# Fitting a nanobody to dihydrofolate reductase

This site on an alphaproteobacterial dihydrofolate reductase poses a problem of mixed chemistry. Aromatic and aliphatic side chains lie near both acidic and basic ones, so a binder must cover greasy surface without leaving polar groups stranded. All structures and binding effects described here are predicted by computation, and none is measured.

Target sequence: MALIRGFIASSLDGRVADAAGGVEWLAPFRKVDPGYGAFIDLVGTVVMGRSTYDQIPSLGMGWPYAGKRGFVVTSRRGDPVQRGVRFWREGLPALVERLRDLDDGDAWVVGGAGLLAAFADQGALDRLSLLIAPVLLGEGTPLFPERSGAPRGLVLRGAASLAMGVVRLDYELPPLKSGRALGRGGAGAASRPPSPPDGAQA

Starting nanobody: QVQLVESGGGLVQAGGSLRLSCAASGILLSKVETAWYRQDPGKQRALVARILKDGSTSYDDSVKGRFTISRDNAKNTVHLQMNSLKPEDTAVYYCNAYLAFLFLDYWGQGTQVTVSS

Here is the predicted structure of the unmutated complex.
Amino acid sequence: MALIRGFIASSLDGRVADAAGGVEWLAPFRKVDPGYGAFIDLVGTVVMGRSTYDQIPSLGMGWPYAGKRGFVVTSRRGDPVQRGVRFWREGLPALVERLRDLDDGDAWVVGGAGLLAAFADQGALDRLSLLIAPVLLGEGTPLFPERSGAPRGLVLRGAASLAMGVVRLDYELPPLKSGRALGRGGAGAASRPPSPPDGAQA
Amino acid sequence: QVQLVESGGGLVQAGGSLRLSCAASGILLSKVETAWYRQDPGKQRALVARILKDGSTSYDDSVKGRFTISRDNAKNTVHLQMNSLKPEDTAVYYCNAYLAFLFLDYWGQGTQVTVSS
């Protein structure tokens, strides 16, 4: 079953874009290797919102993710100009089912931040690789928009200090409470009574 | 397909000048960050100069005042004017086009610059 993944950079104060919607504040950190090569080798499918997709034709490009399928989440009319890209209008739950059935690698939710958050809200974001740059932006597009609700716990899978003060964090997002607790293959803890001792850490 | 093709390298005497050019196809350089990198033998590529989408530029300290990056949007080319060249400037120079939000990173084949004393 394919994993649905995020791979994205933010400021220390949790912004993915500045107030103008730009990412030029990342330029000083460009030479830092984020581990993208190993990440993209896991990916068979790329998922993005319509505004993110529309930038690709504006660049004069064909599909930049060679050998990868594309889904563009949109309600707006039109067809993609690139082969291998499909506009998806059937809603996010149906897209998640389609992505889970794929057998040629994992799915990458490129963005924007709103789409990433929508996948997370549906329990459909399994992993997040986050690159934190040592910058405070103060305002701009938040990685995760504010919402009401209980705090949601994540599982840390990795943390690395990179060059120039950049930190990479790899989180797992556990299934939401009701419908997604069971993956028989990956779940070690479903329905077991708790063992007594715990460390407050780890 | 995205292609970046460098030209203008060669052998030059110290104190001389070269102009490197990078022609792009399959991507509009006005829409991305473009940069020149250099690679010394046995080392990783190092940033020399960059030009952002908005036309703002930045330079490595070792080349400030001697090198100028510029972009010609009509020809879809980026240039590095290299003045007052020193033997230490000898390296392979690479053109790069980068778009952070899509993790797109394209490189040319490189052009050799050799500065003799």
């Amino acid at each position: 079953m394919a994993l649905i993944r995020g791979f994205i950079a933010s400021s220390l104060d949790g912004r993915v874009a500045d107030a103008a919607g730009g990412v030029e504040w990342l330029a000083p950190f460009r030479k830092v290797d984020p581990g993208y090569g190993a990440f993209i080798d896991l990916v068979g499918t790329v998922v993005m919102g319509r505004s993110t997709y529309d930038q690709i034709p504006s660049l004069g490009m064909g599909w930049p993710y060679a050998g990868k399928r594309g889904f563009v989440v949109t309600s707006r009319r039109g067809d993609p100009v690139q082969r291998g890209v499909r506009f998806w209008r059937e809603g996010l739950p149906a897209l998640v089912e389609r992505l889970r059935d794929l057998d040629d690698g994992d799915a990458w939710v490129v963005g924007g931040a709103g789409l990433l958050a929508a996948f997370a809200d549906q329990g459909a974001l399994d992993r997040l690789s986050l690159l934190i740059a040592p910058v405070l932006l103060g305002e701009g597009t938040p990685l995760f928009p504010e919402r009401s609700g209980a705090p949601r716990g994540l599982v840390l899978r990795g943390a690395a200090s990179l060059a120039m003060g950049v930190v990479r964090l790899d989180y797992e997002l556990p299934p939401l409470k009701s419908g997604r607790a069971l993956g028989r293959g990956g779940a070690g803890a479903a329905s077991r009574p708790p063992s007594p001792p715990d460390g407050a850490q780890a | 397909q995205v292609q970046l093709v460098e030209s203008g390298g060669g052998l030059v005497q110290a104190g001389g000048s070269l102009r490197l050019s990078c022609a792009a196809s399959g991507i509009l350089l006005s829409k991305v960050e473009t940069a020149w990198y250099r690679q010394d033998p046995g080392k990783q590529r190092a940033l020399v100069a960059r030009i952002l989408k908005d036309g703002s530029t930045s330079y490595d300290d070792s080349v400030k005042g001697r090198f100028t990056i510029s972009r010609d949007n009509a020809k879809n080319t980026v240039h590095l004017q290299m003045n007052s060249l020193k033997p230490e400037d000898t390296a392979v120079y690479y053109c790069n086009a980068y778009l952070a939000f899509l993790f797109l990173d394209y490189w040319g084949q490189g052009t050799q610059v050799t500065v003799s004393s």

Residues are numbered sequentially along each chain, not by an antibody scheme. Every substitution is in the binder, and each design is compared with the parent sequence, meaning the best so far.

## Helices and strands of the site

Design 1. What does L99->V in CDR3 do?

Prediction: The design ranks higher and becomes the parent sequence. Valine rests against the target's helical L59, as leucine does, and binder V32 and F101 now reach L59 too. The shorter side chain may let its neighbours close around that leucine.

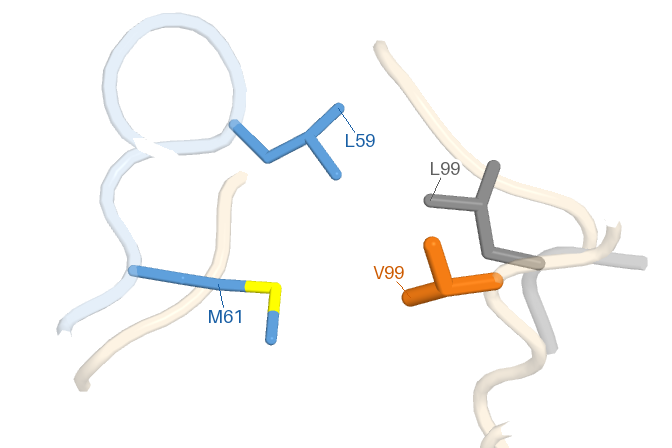
L99->V beside target L59 and M61, with the old side chain gray, the new one orange and target residues blue, as in all close-ups. The close-ups each come from a single predicted structure, whose polar contacts are dashed; the text follows the consensus of the predictions, so the two can differ.

Design 2. How does D54->S in CDR2 fare?

Prediction: It ranks higher and is carried forward. The aspartate has no lasting contact, whereas serine hydrogen-bonds to target E24 through both side chain and backbone. The backbone of binder K53 joins in. Replacing a carboxylate with a hydroxyl plausibly turns repulsion into hydrogen bonding.

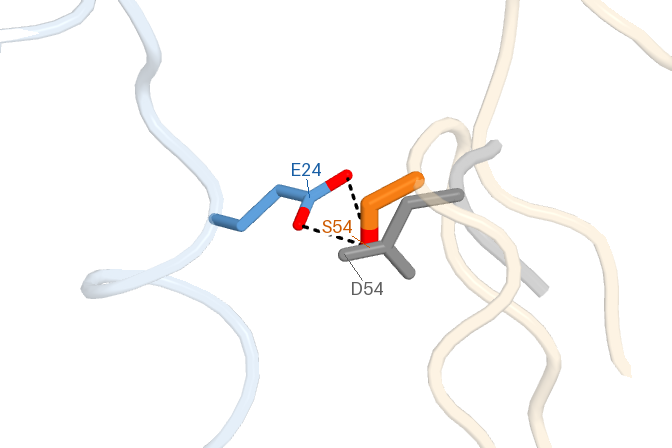
D54->S beside target E24.

Design 3. What follows from A100->Q, F101->R and F103->W together in CDR3?

Prediction: The combination ranks higher, and all three are kept. Alanine only grazes target V23, while glutamine lies against V23 and L26. Arginine leaves phenylalanine's patch on target T52, Q55, I56 and L59 for V23 and A202, hydrogen-bonding to the G21 and A202 backbones.

Tryptophan retains the packing on target F7, Y36 and W108, adds I8, A9, P34 and L131, and hydrogen-bonds to the F7 backbone. A larger ring bearing an NH seems suited to this pocket, but no single substitution can be credited.

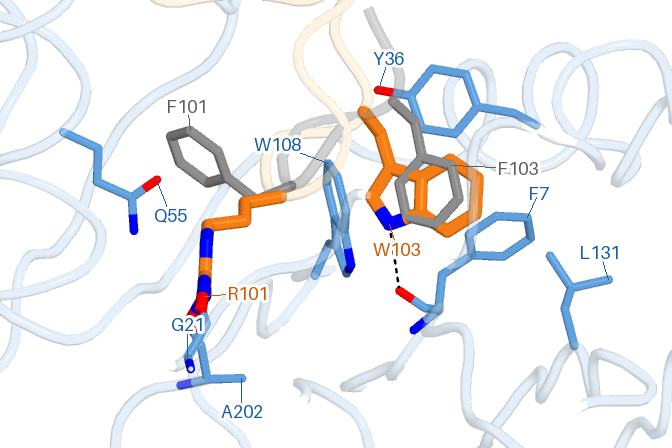
F103->W and F101->R with target F7, G21, Y36, Q55, W108, L131 and A202.

## The CDR3 flank and CDR2

Design 4. What happens with L104->I in CDR3?

Prediction: This design ranks far lower and is dropped. Isoleucine keeps target P64 and Y65 but loses M61. Next door, binder W103 loses its F7 hydrogen bond and A9 packing, while gaining a backbone bond to Y36. Branching close to the backbone may shift the loop and unseat the tryptophan.

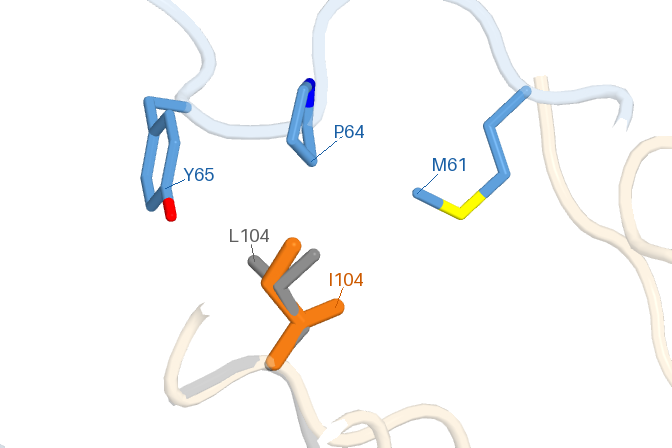
L104->I with target M61, P64 and Y65.

Design 5. Where does S58->A in CDR2 place the binder?

Prediction: It ranks higher and is the new parent sequence. Neither serine nor alanine touches the target consistently, so the contacts do not explain the gain.

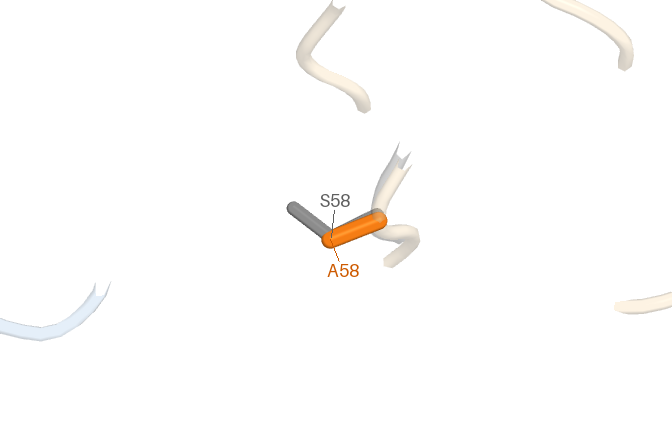
Binder S58->A, with no target residue near enough to be drawn.

Design 6. What is the effect of K53->P in CDR2?

Prediction: The ranking is about the same, and the parent sequence stays. Proline has no backbone NH and loses lysine's backbone hydrogen bond to target E24. Binder L104 also loses M61, while V32 gains L59 and R101 gains Q55. The lost contacts appear dispensable or compensated.

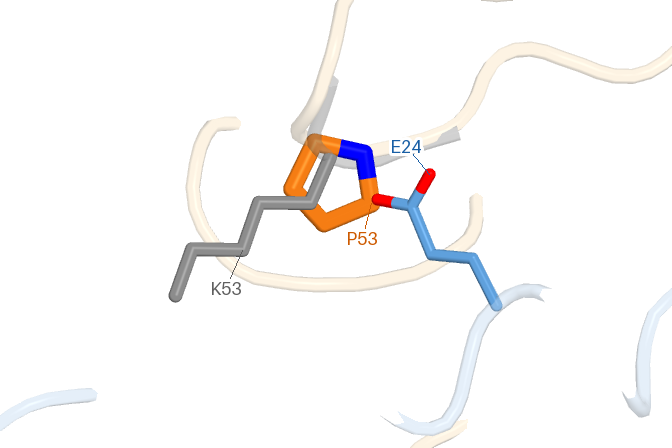
K53->P beside target E24.

## Around the target's R30 and neighbouring loops

Design 7. How does Y98->K in CDR3 compare?

Prediction: Lysine ranks lower and is not kept. Like tyrosine, it lies against target R30, but it brings positive charge beside the arginine. Binder D105 loses its salt bridge to R30, and K53 and S54 lose their backbone bonds to E24. Repulsion, loss of the flat ring, or both could be responsible.

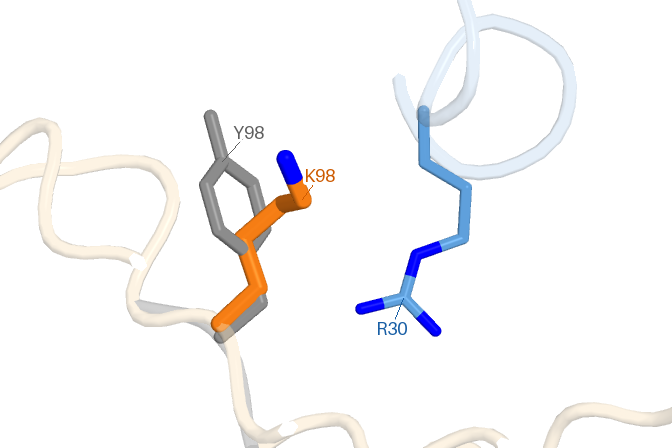
Y98->K beside target R30.

Design 8. What comes of G26->L and L28->P in CDR1 with R101->S in CDR3?

Prediction: The result ranks far lower and is discarded. Leucine at 26, like glycine, only brushes the target. Proline at 28 still touches target L59 but loses G60 and the backbone pairing with L59. Serine trades target G21 and V23 for Q201 and a hydrogen bond to Q55, and binder W103 loses A9. The broken backbone pairing is a plausible cause, though it is not tested alone.

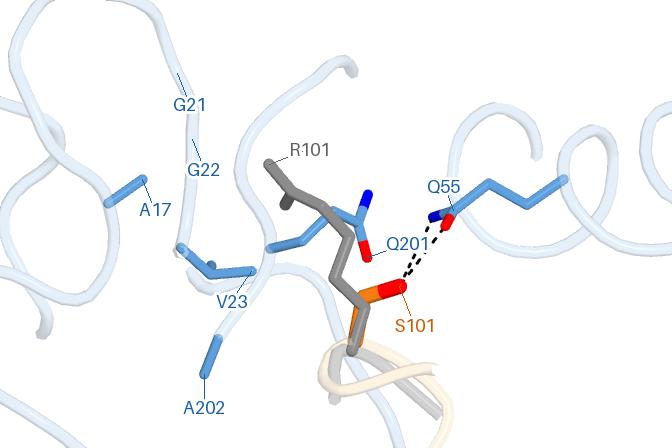
R101->S with target G21, V23, Q55 and Q201.

Design 9. What about L29->F in CDR1, K53->P in CDR2 and R101->L in CDR3?

Prediction: Together they rank about level with the parent sequence, which is retained. Position 29 makes no stable contact with either side chain. Proline again gives up the backbone bond to target E24, and leucine exchanges G21 and V23 for packing on Q55. These positions look tolerant, although opposing effects could cancel.

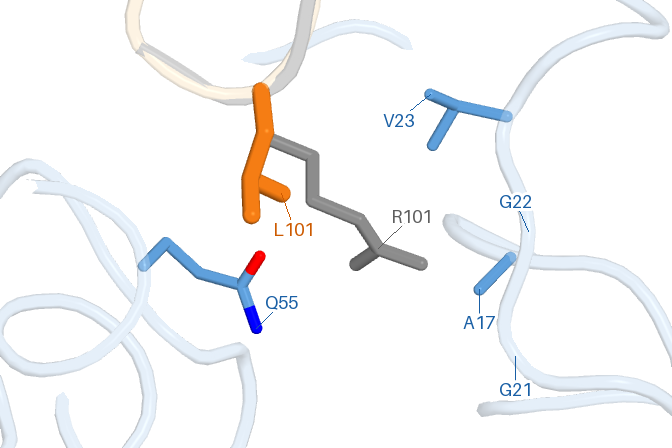
R101->L with target G21, V23 and Q55.

Design 10. What does E33->Q in CDR1 change?

Prediction: The rank barely moves, and glutamate stays. Binder E33 forms a salt bridge with target R30 in the starting design, but in the parent sequence it only skims A27 and R30, as glutamine does. That may be why its charge matters little. Binder N96 loses its hydrogen bond to R30 without evident cost.

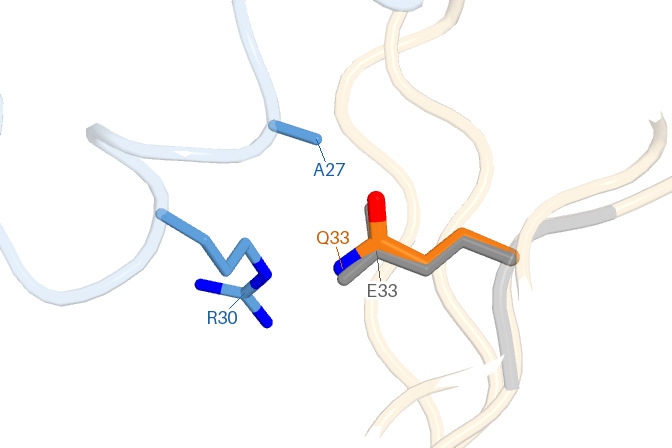
E33->Q with target A27 and R30.

Design 11. How does the binder respond to L52->D in CDR2?

Prediction: It ranks far lower, so leucine remains. Leucine sits against target E24 and A27, whereas the aspartate design cannot be placed on the target with confidence. Swapping nonpolar packing for a negative charge near E24 is a likely problem, but the new contacts are unknown.

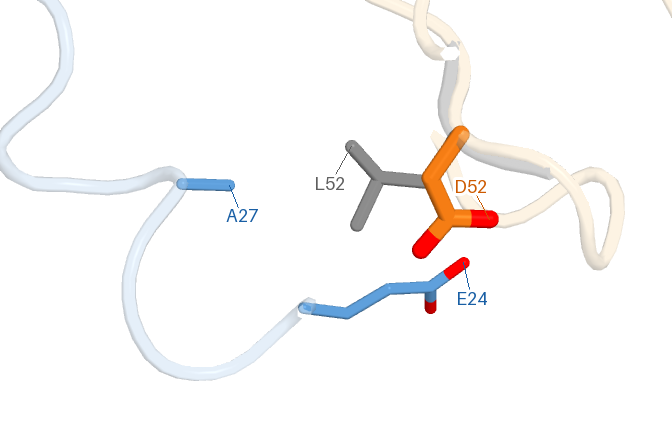
L52->D, laid onto the parent sequence's pose, with target E24 and A27.

Design 12. What is the outcome of Y98->S in CDR3?

Prediction: Serine ranks lower and is set aside. It replaces packing on target R30 with a hydrogen bond, while binder L52 loses A27 and K53 loses its bond to E24. Since both lysine and neutral serine fall short, tyrosine's broad ring against the arginine is probably what helps.

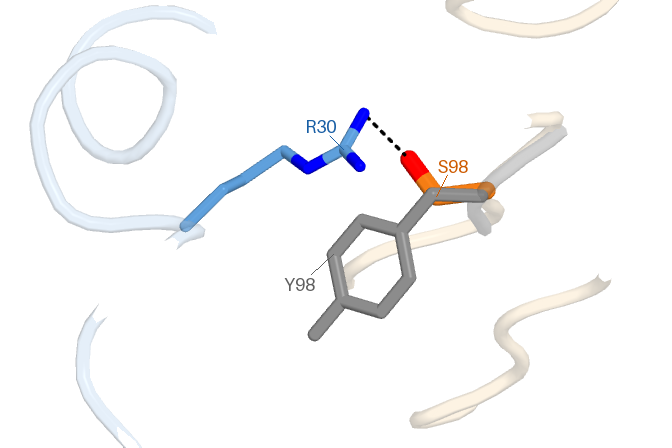
Y98->S beside target R30.

## The L59 edge, the aromatic pocket and the V23 loop

Design 13. What results from L28->Y in CDR1, K53->Y in CDR2 and Q100->Y in CDR3?

Prediction: This set ranks far lower and is not adopted. Y28 keeps leucine's contacts with target L59 and G60 and adds S58. Y53 keeps the backbone bond to target E24, packs against it and bonds to the V23 backbone. Y100 adds target A27 to V23 and L26. These gains do not explain the fall. Binder W103 loses A9, so the added bulk may disturb its seating, but no one tyrosine can be blamed.

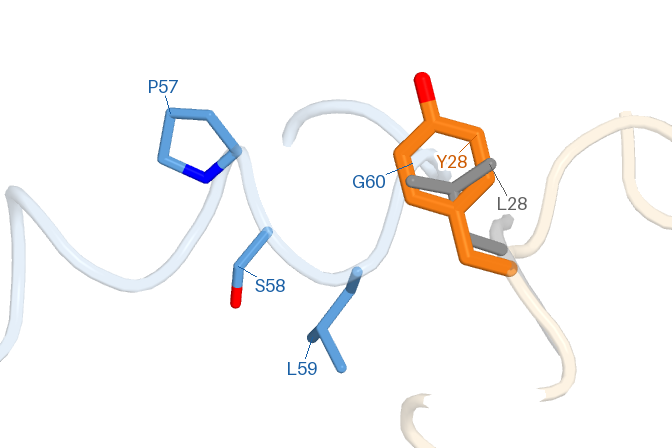
L28->Y with target P57, S58, L59 and G60.

Design 14. How do L28->Y in CDR1, S54->E in CDR2 and W103->V in CDR3 fare?

Prediction: They rank far lower, leaving the parent sequence in place. Y28 preserves the contacts with target L59 and G60. Glutamate replaces serine's hydrogen bonding with a like charge near target E24. Valine reaches only target Y36 and W108, losing the rest of the pocket and the F7 hydrogen bond. Repulsion and an underfilled pocket are both plausible causes, and this design cannot separate them.

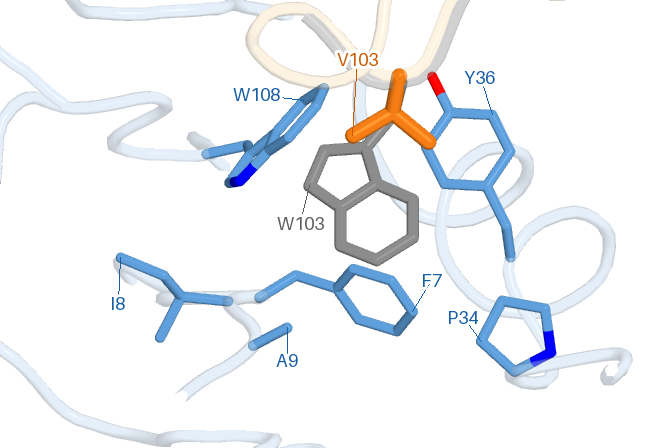
W103->V with target F7, I8, A9, P34, Y36 and W108.

Design 15. What does R101->L in CDR3 do alone?

Prediction: It ranks about the same, and arginine is retained. Leucine keeps the packing on target V23 but cannot make arginine's hydrogen bond to the G21 backbone. That bond and the positive charge therefore seem optional.

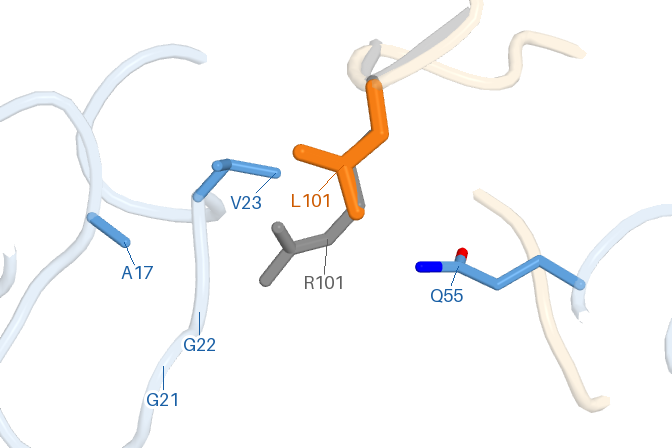
R101->L with target G21, V23 and Q55.

## The whole interface

The best overall is design 5, carrying D54->S, S58->A, L99->V, A100->Q, F101->R and F103->W. It ranks far higher than the start, and its interface is predicted with confidence.

Final nanobody: QVQLVESGGGLVQAGGSLRLSCAASGILLSKVETAWYRQDPGKQRALVARILKSGSTAYDDSVKGRFTISRDNAKNTVHLQMNSLKPEDTAVYYCNAYVQRLWLDYWGQGTQVTVSS

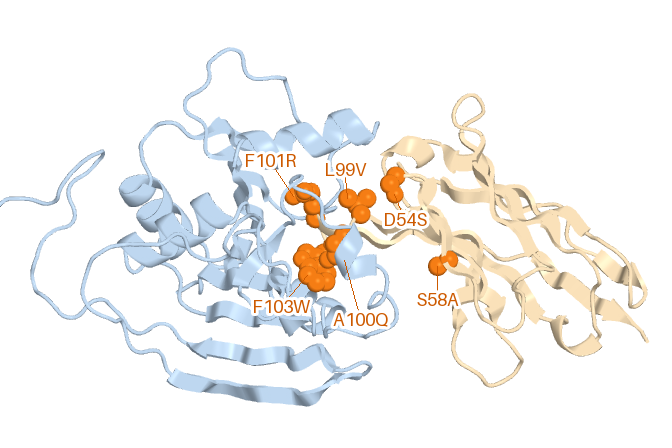
The final complex, with the target pale blue, the binder pale orange and side chains that differ from the start as orange spheres.

In CDR3, the predictions favor tryptophan at 103 in the pocket lined by target F7, Y36 and W108, though it is never varied alone. They favor leucine over isoleucine at 104, and tyrosine at 98 against target R30, where binder D105 forms a salt bridge. Beside target L59, they prefer compact valine at 99, with binder L28 supplying packing and backbone pairing.

Near target E24, they favor nonpolar leucine at 52 and a small hydrogen-bonding serine at 54. Alanine is preferred at binder position 58 for reasons the contacts leave open, while 33, 53 and 101 tolerate the single substitutions tried.

The predictions argue against acidic side chains near target E24, against giving up the ring at 98, and against changes that loosen binder W103 in its pocket, even when they add contacts elsewhere.